The binder covers a largely helical surface of its target, a stress-response A/B barrel domain-containing protein from Hyphomicrobiales. On this surface, a loop proline and a helical methionine and tyrosine form a nonpolar patch, bordered by acidic residues and lysines. The binder is an 80-residue minibinder. All structures and outcomes here come from computer prediction, not from an assay.

Target sequence: MIQHCVFLRFKAAVQEAEKQAIYAAIADLKDVVPGMLEVKAGANVSPEGLASGYNDGFIVTFEDEMVRDYYLKHPKHVEVGERIVGATDGGLAGILVFDLAH

Starting binder sequence: MSSLRRRLERIERENERRAAALIEAFKERFEREVGQPIPERFNPLLRDLAESLRTSPPEDDEFAIEVYFRHIRRWVERNQ

Predicted complex (target, then binder):
């Protein structure tokens, strides 16, 4: 089981509608990535002040690393990835990825 | 309308034939290894696999096939 955690520093100008469109596009990948189990997305609600600007994000659950790797290379994911980079503060620098295996 | 259009149509037909052959091989392998036909509930998923095979580079075929095959087999094995 893989939890693919993606934490985002969106540009200040990015509207909530654009964030939701990105999350919907990620969730749509469940239709074409067998073994993509769940997508959870939203704002960072931690009260601790330790977000380091990563105030939004999503978590994708995969059956295993093979499914995660297929997801990453899927053309529809590549398109969404480009959309995310365009929306984040500093592009790739505004994206933090953490994959947890168990 | 042009020789370019005819070349594109030939490539598309070749990709369709390749994808169709791979899907038939996939079904045959599944019956051989799992001991039953792929359940009809997976017909939409097989259609998605066929499109992926048709539109992606051939070097990616084996990867896509394994992902789809393992997923269907896991479901069948859990539901026996």
């Amino acid at each position: 089981m893989i939890q693919h955690c993606v934490f985002l520093r969106f540009k200040a100008a990015v509207q909530e509608a654009e964030k939701q469109a990105i999350y919907a596009a990620i969730a749509d990948l469940k239709d074409v990535v067998p073994g993509m189990l769940e997508v959870k997305a939203g704002a960072n609600v931690s009260p601790e002040g330790l977000a380091s600007g990563y105030n939004d994000g999503f978590i994708v659950t995969f059956e295993d690393e093979m499914v995660r790797d297929y997801y990453l290379k899927h053309p529809k994911h590549v398109e969404v990835g480009e959309r995310i980079v365009g929306a984040t503060d500093g592009g790739l620098a505004g994206i933090l990825v953490f994959d947890l295996a168990h | 309308m042009s020789s370019l259009r005819r070349r594109l149509e030939r490539i598309e037909r070749e990709n369709e034939r390749r994808a169709a052959a791979l899907i038939e091989a996939f079904k045959e392998r599944f019956e051989r290894e799992v001991g039953q036909p792929i359940p009809e509930r997976f017909n939409p998923l097989l259609r998605d696999l066929a499109e992926s095979l048709r539109t992606s580079p051939p070097e990616d075929d084996e990867f896509a096939i394994e992902v789809y095959f393992r997923h269907i087999r896991r479901w069948v094995e859990r539901n026996q």

The starting binder engages mainly through helix 3. Its Phe63, Ala64, Val67, Tyr68 and His71 lie over the patch formed by target Pro34, Met66 and Tyr70, while its Asp60, Arg70 and Arg74 form salt bridges. Each mutant is made from the best design so far, called the incumbent, and is compared with it.

The first mutant changes binder Phe63 to Met in helix 3, where the aromatic ring rests against target Met66, Asp69, Tyr70 and Lys73. The edit is predicted to be beneficial and is carried forward. The methionine keeps these contacts except for target Met66, which binder Glu66 now touches. A slim, flexible side chain may fit this stretch of target helix more easily than a rigid ring.

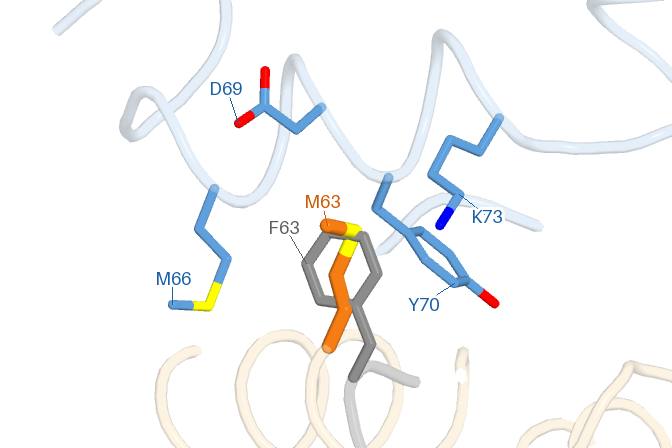
Binder Phe63 to Met, with the old side chain in gray, the new one in orange, and target Met66, Asp69, Tyr70 and Lys73 in blue. Throughout, dashed lines are the polar contacts of just the one model drawn; the text goes by what most predictions agree on, which may be fewer bonds.

Binder Arg74 to Lys alters a helix 3 residue that lies against target Glu63 and forms salt bridges with it and with target Asp64. The calculation finds the edit neutral, and the incumbent stays. Lysine pairs with Glu63 alone, which suggests that the link from this position to Asp64 adds little.

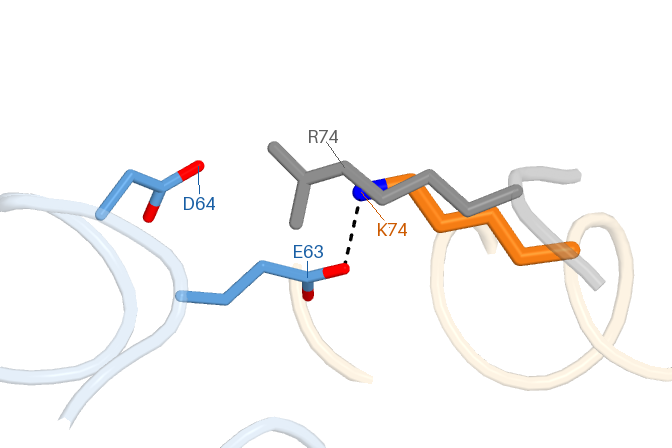
Binder Arg74 to Lys, shown with target Glu63 and Asp64.

In helix 2, binder Leu45 to Ala trims a side chain that only grazes target Pro34 in the incumbent. The prediction is essentially unchanged, and leucine is retained. Alanine makes no consistent contact with the target, so the marginal leucine contact probably contributes little in this design.

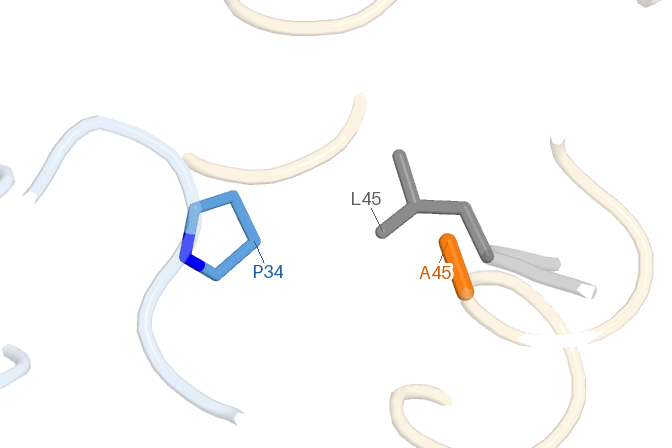
Binder Leu45 to Ala, shown with target Pro34.

Binder Val67 to Phe enlarges a helix 3 residue that sits among target Pro34, Met66, Val67 and Tyr70. The result is a large predicted loss. The mutant cannot be placed on the target with confidence, so its contacts are unknown. A likely explanation is that valine already fills the available space, leaving no room for a ring.

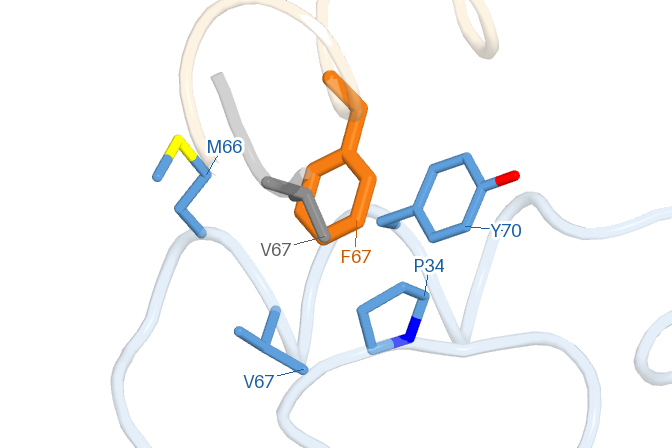
Binder Val67 to Phe, with target Pro34, Met66, Val67 and Tyr70.

Binder Glu66 to Asp shortens the helix 3 side chain that leans on target Met66, while keeping its charge. The calculation disfavors this mutant and gives no reliable arrangement of the complex. Glutamate's extra methylene may be needed to reach the methionine, and aspartate is also generally less suited to a helix.

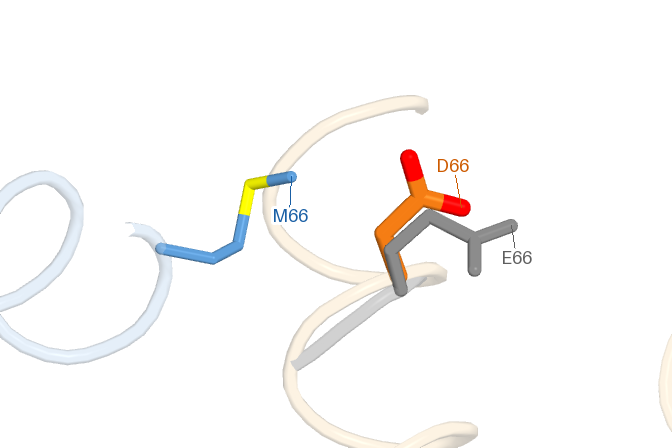
Binder Glu66 to Asp, shown with target Met66.

Binder Asp60 to Tyr replaces the helix 3 carboxylate that forms a salt bridge with target Lys73. This edit is predicted to be deleterious. The tyrosine lies against the lysine but cannot pair with its charge, and the packing apparently fails to make up for the lost ionic interaction.

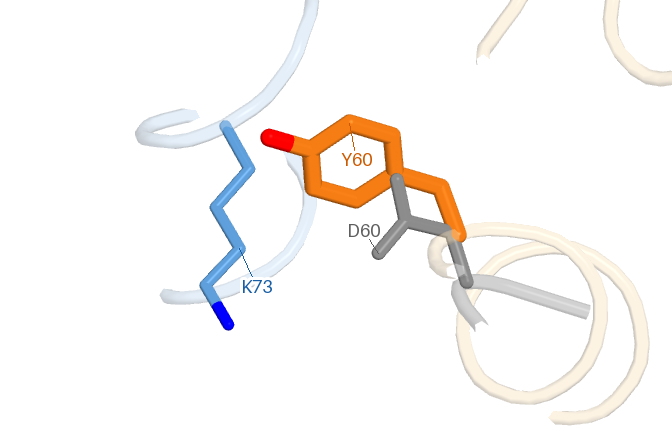
Binder Asp60 to Tyr, shown with target Lys73.

Binder Val67 to Leu adds one carbon and moves the branch point of the side chain that meets target Pro34, Met66, Val67 and Tyr70. The outcome is a predicted loss. Leucine keeps the helical partners but no longer touches Pro34. Binder Glu66 also parts from target Met66, and binder Arg74 loses its salt bridge to target Asp64. These changes suggest that even a modestly longer side chain shifts the seating of helix 3.

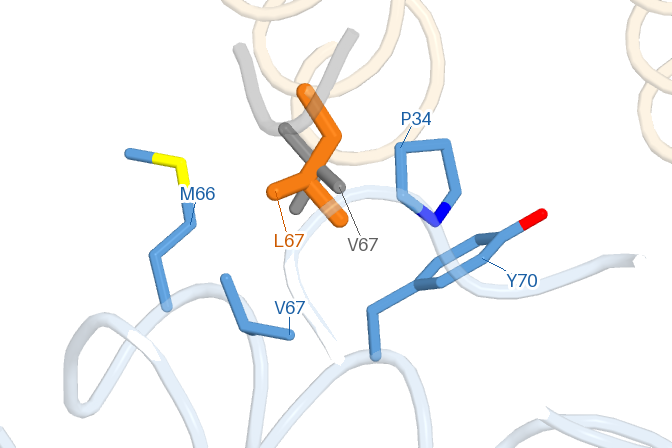
Binder Val67 to Leu, with target Pro34, Met66, Val67 and Tyr70.

Binder Met63 to Tyr puts a ring where the methionine contacts target Asp69, Tyr70 and Lys73. The mutant is disfavored by the calculation. Its placement is too uncertain for contacts to be read. Both phenylalanine and tyrosine fare worse than methionine here, consistent with a site that suits a flexible chain better than an aromatic one.

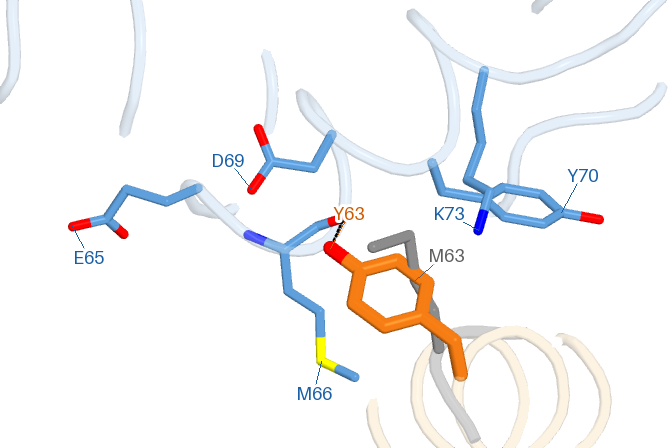
Binder Met63 to Tyr, with target Glu65, Met66, Asp69, Tyr70 and Lys73.

Binder Val67 to Tyr introduces a hydroxyl-bearing ring at the position surrounded by target Pro34, Met66, Val67 and Tyr70. It is predicted to be strongly deleterious, and no dependable binding geometry emerges. Crowding is again the probable cause, since leucine is disfavored here and the two larger aromatic residues much more so.

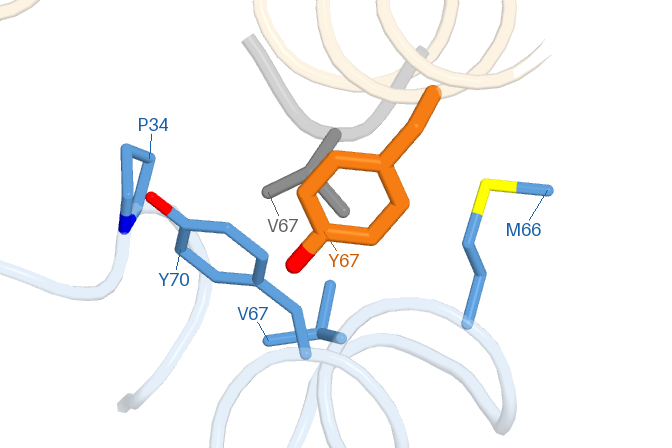
Binder Val67 to Tyr, overlaid on the incumbent's pose, with target Pro34, Met66, Val67 and Tyr70.

Binder Tyr68 to Asn substitutes a small amide for a helix 3 ring that rests on target Pro34 and Tyr70. The edit yields a large predicted gain, and this mutant becomes the incumbent. Asparagine still touches Pro34 and now forms a hydrogen bond with Tyr70. Helix 2 also engages: binder Leu45 and Asp48 meet target Val32, and Asp48 hydrogen-bonds to target His74. The salt bridge from binder Arg74 to target Asp64 is lost. Removing the ring plausibly lets helix 2 settle onto the target, while the short amide supplies a well-placed polar partner.

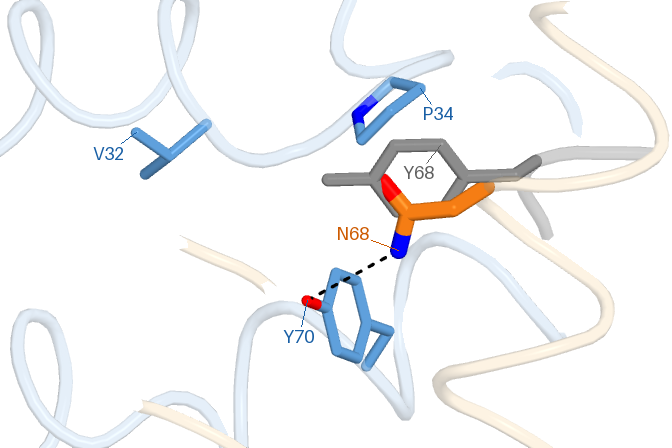
Binder Tyr68 to Asn, with target Val32, Pro34 and Tyr70.

Binder His71 to Phe exchanges the helix 3 imidazole that lies on target Pro34 for a nonpolar ring. The edit is predicted to be neutral and is not carried forward. Phenylalanine makes the same contact, so either flat ring seems adequate for covering the proline.

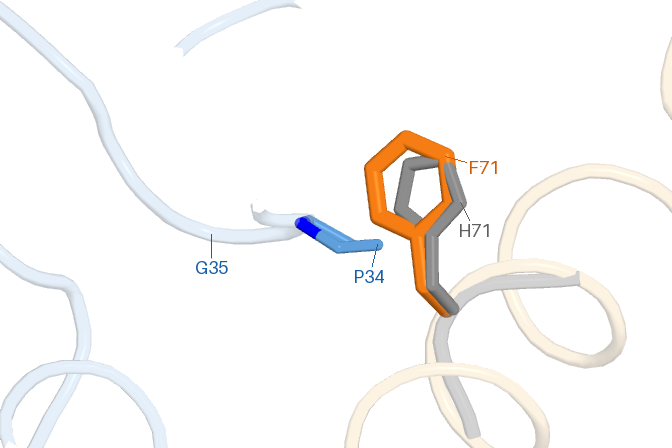
Binder His71 to Phe, shown with target Pro34 and Gly35.

Binder Ala64 to Leu adds bulk where a methyl group of helix 3 meets target Tyr70. The calculation strongly disfavors it. Leucine still touches Tyr70, and binder Met63 gains a contact with target Met66. However, binder Leu45 separates from target Val32 and Pro34, and binder Asp48 from Val32. The larger side chain probably acts as a wedge that holds helix 2 away from the surface.

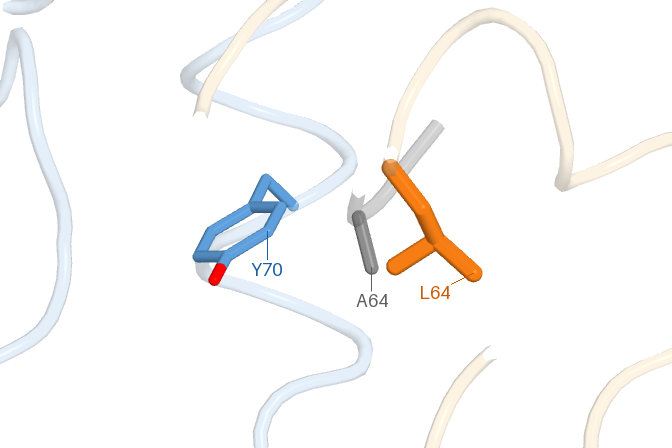
Binder Ala64 to Leu, shown with target Tyr70.

Binder Arg70 to Gly removes a helix 3 side chain that forms salt bridges with target Glu63 and Asp64 and lies along target Met66. A large predicted loss follows. Glycine has no persistent contact with the target, and binder Glu66 also loses touch with Met66. The missing charge pairing and packing are the likely cause, although glycine may also destabilize the helix.

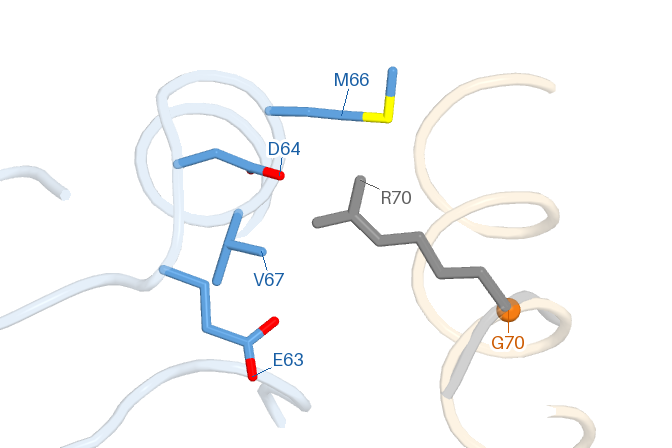
Binder Arg70 to Gly, with target Glu63, Asp64, Met66 and Val67.

Binder Arg70 to Gln puts an uncharged polar residue in place of the same arginine, the partner of target Glu63, Asp64 and Met66. This too is predicted to be strongly deleterious. Glutamine makes no lasting contact with the target. Because it is well tolerated in helices, the losses at this position point more to arginine's charge and reach than to backbone stability.

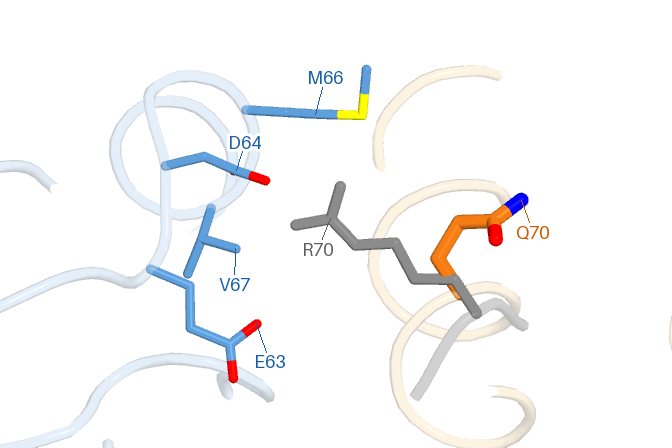
Binder Arg70 to Gln, with target Glu63, Asp64, Met66 and Val67.

Binder Asn68 to Gln adds a methylene to the amide side chain that touches target Pro34 and hydrogen-bonds to target Tyr70. The mutant is heavily disfavored by the calculation. The hydrogen bond survives, but the Pro34 contact does not. Binder Leu45 also leaves target Val32 and Pro34, and binder Asp48 leaves Val32. The hydrogen bond alone thus appears insufficient: with both glutamine and tyrosine far behind asparagine, a short side chain is probably what allows helix 2 to approach.

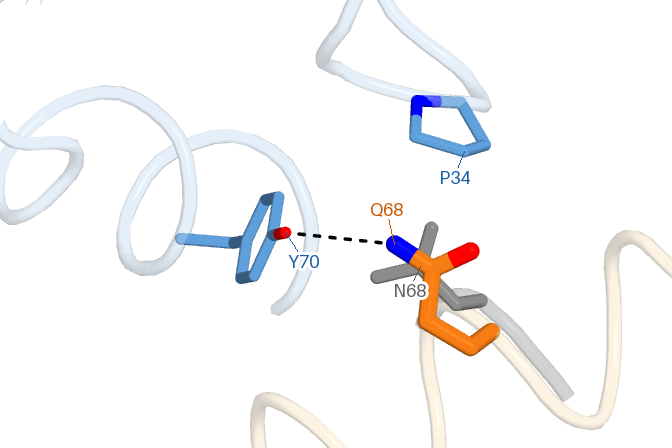
Binder Asn68 to Gln, shown with target Pro34 and Tyr70.

In helix 2, binder Ser52 to Val replaces a small polar residue that touches target Pro75. The edit is favored by the calculation and joins the incumbent. Valine rests against target His74 instead, while binder Met63 loses its contact with target Lys73 and binder Val67 its contact with target Val67. Nonpolar packing against the histidine ring may outweigh these losses, though the contacts alone do not settle the reason.

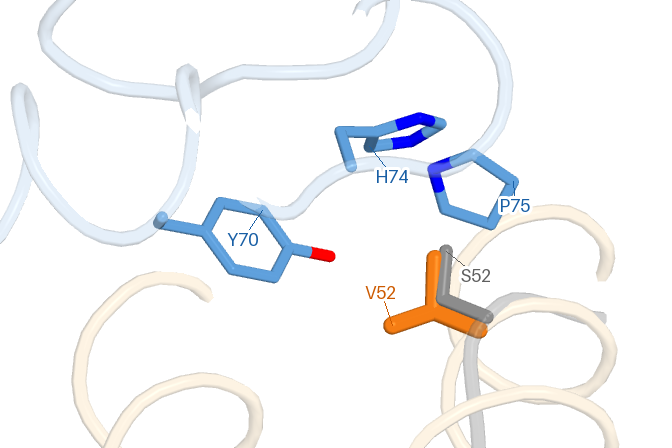
Binder Ser52 to Val, with target Tyr70, His74 and Pro75.

Binder Leu49 to Tyr changes a helix 2 residue that only brushes target Tyr70. The result is a predicted loss, and leucine stays. The new ring makes similarly slight contact with Tyr70, while binder Asn68 no longer touches target Pro34. The added bulk may disturb neighboring side chains without offering a useful contact of its own.

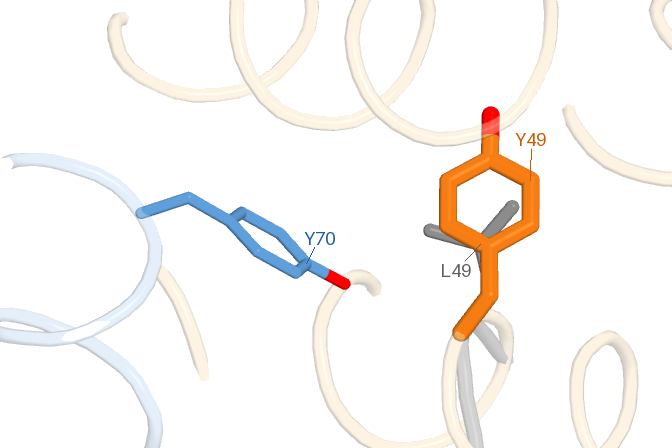
Binder Leu49 to Tyr, shown with target Tyr70.

The best design overall carries the binder edits Phe63 to Met, Tyr68 to Asn and Ser52 to Val. It represents a large predicted gain over the start, and its interface is modelled with confidence.

Final binder sequence: MSSLRRRLERIERENERRAAALIEAFKERFEREVGQPIPERFNPLLRDLAEVLRTSPPEDDEMAIEVNFRHIRRWVERNQ

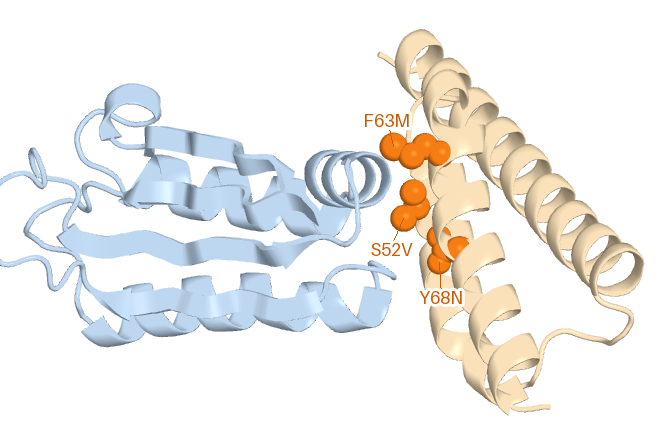
The whole final complex, with the target in pale blue, the binder in pale orange, and the side chains that differ from the start as orange spheres.

Against this target, the predictions favor a helix that presents compact side chains to the patch of target Pro34, Met66 and Tyr70. On the binder, that means alanine at position 64, valine at 67 and asparagine at 68, the last hydrogen-bonded to target Tyr70. Beside them, a flexible methionine is preferred at 63, and glutamate is preferred to aspartate at 66. Close seating appears to bring helix 2 into play. In the final model, binder Leu45 covers target Val32 and Pro34, binder Val52 meets target His74, and binder Asp48 touches target Val32, hydrogen-bonds to His74 and pairs with target Lys76.

Around the patch, the calculation favors complementary charges, above all binder Arg70 against target Glu63 and Asp64, and also binder Asp60 against target Lys73. It tolerates phenylalanine at binder position 71 and lysine at 74. Alanine at binder position 45 is also neutral, but is examined only before helix 2 engages target Val32. The predictions argue against added bulk at binder positions 64, 67 and 68, aromatic rings at 49 and 63, and removal of the charge at 60 or 70.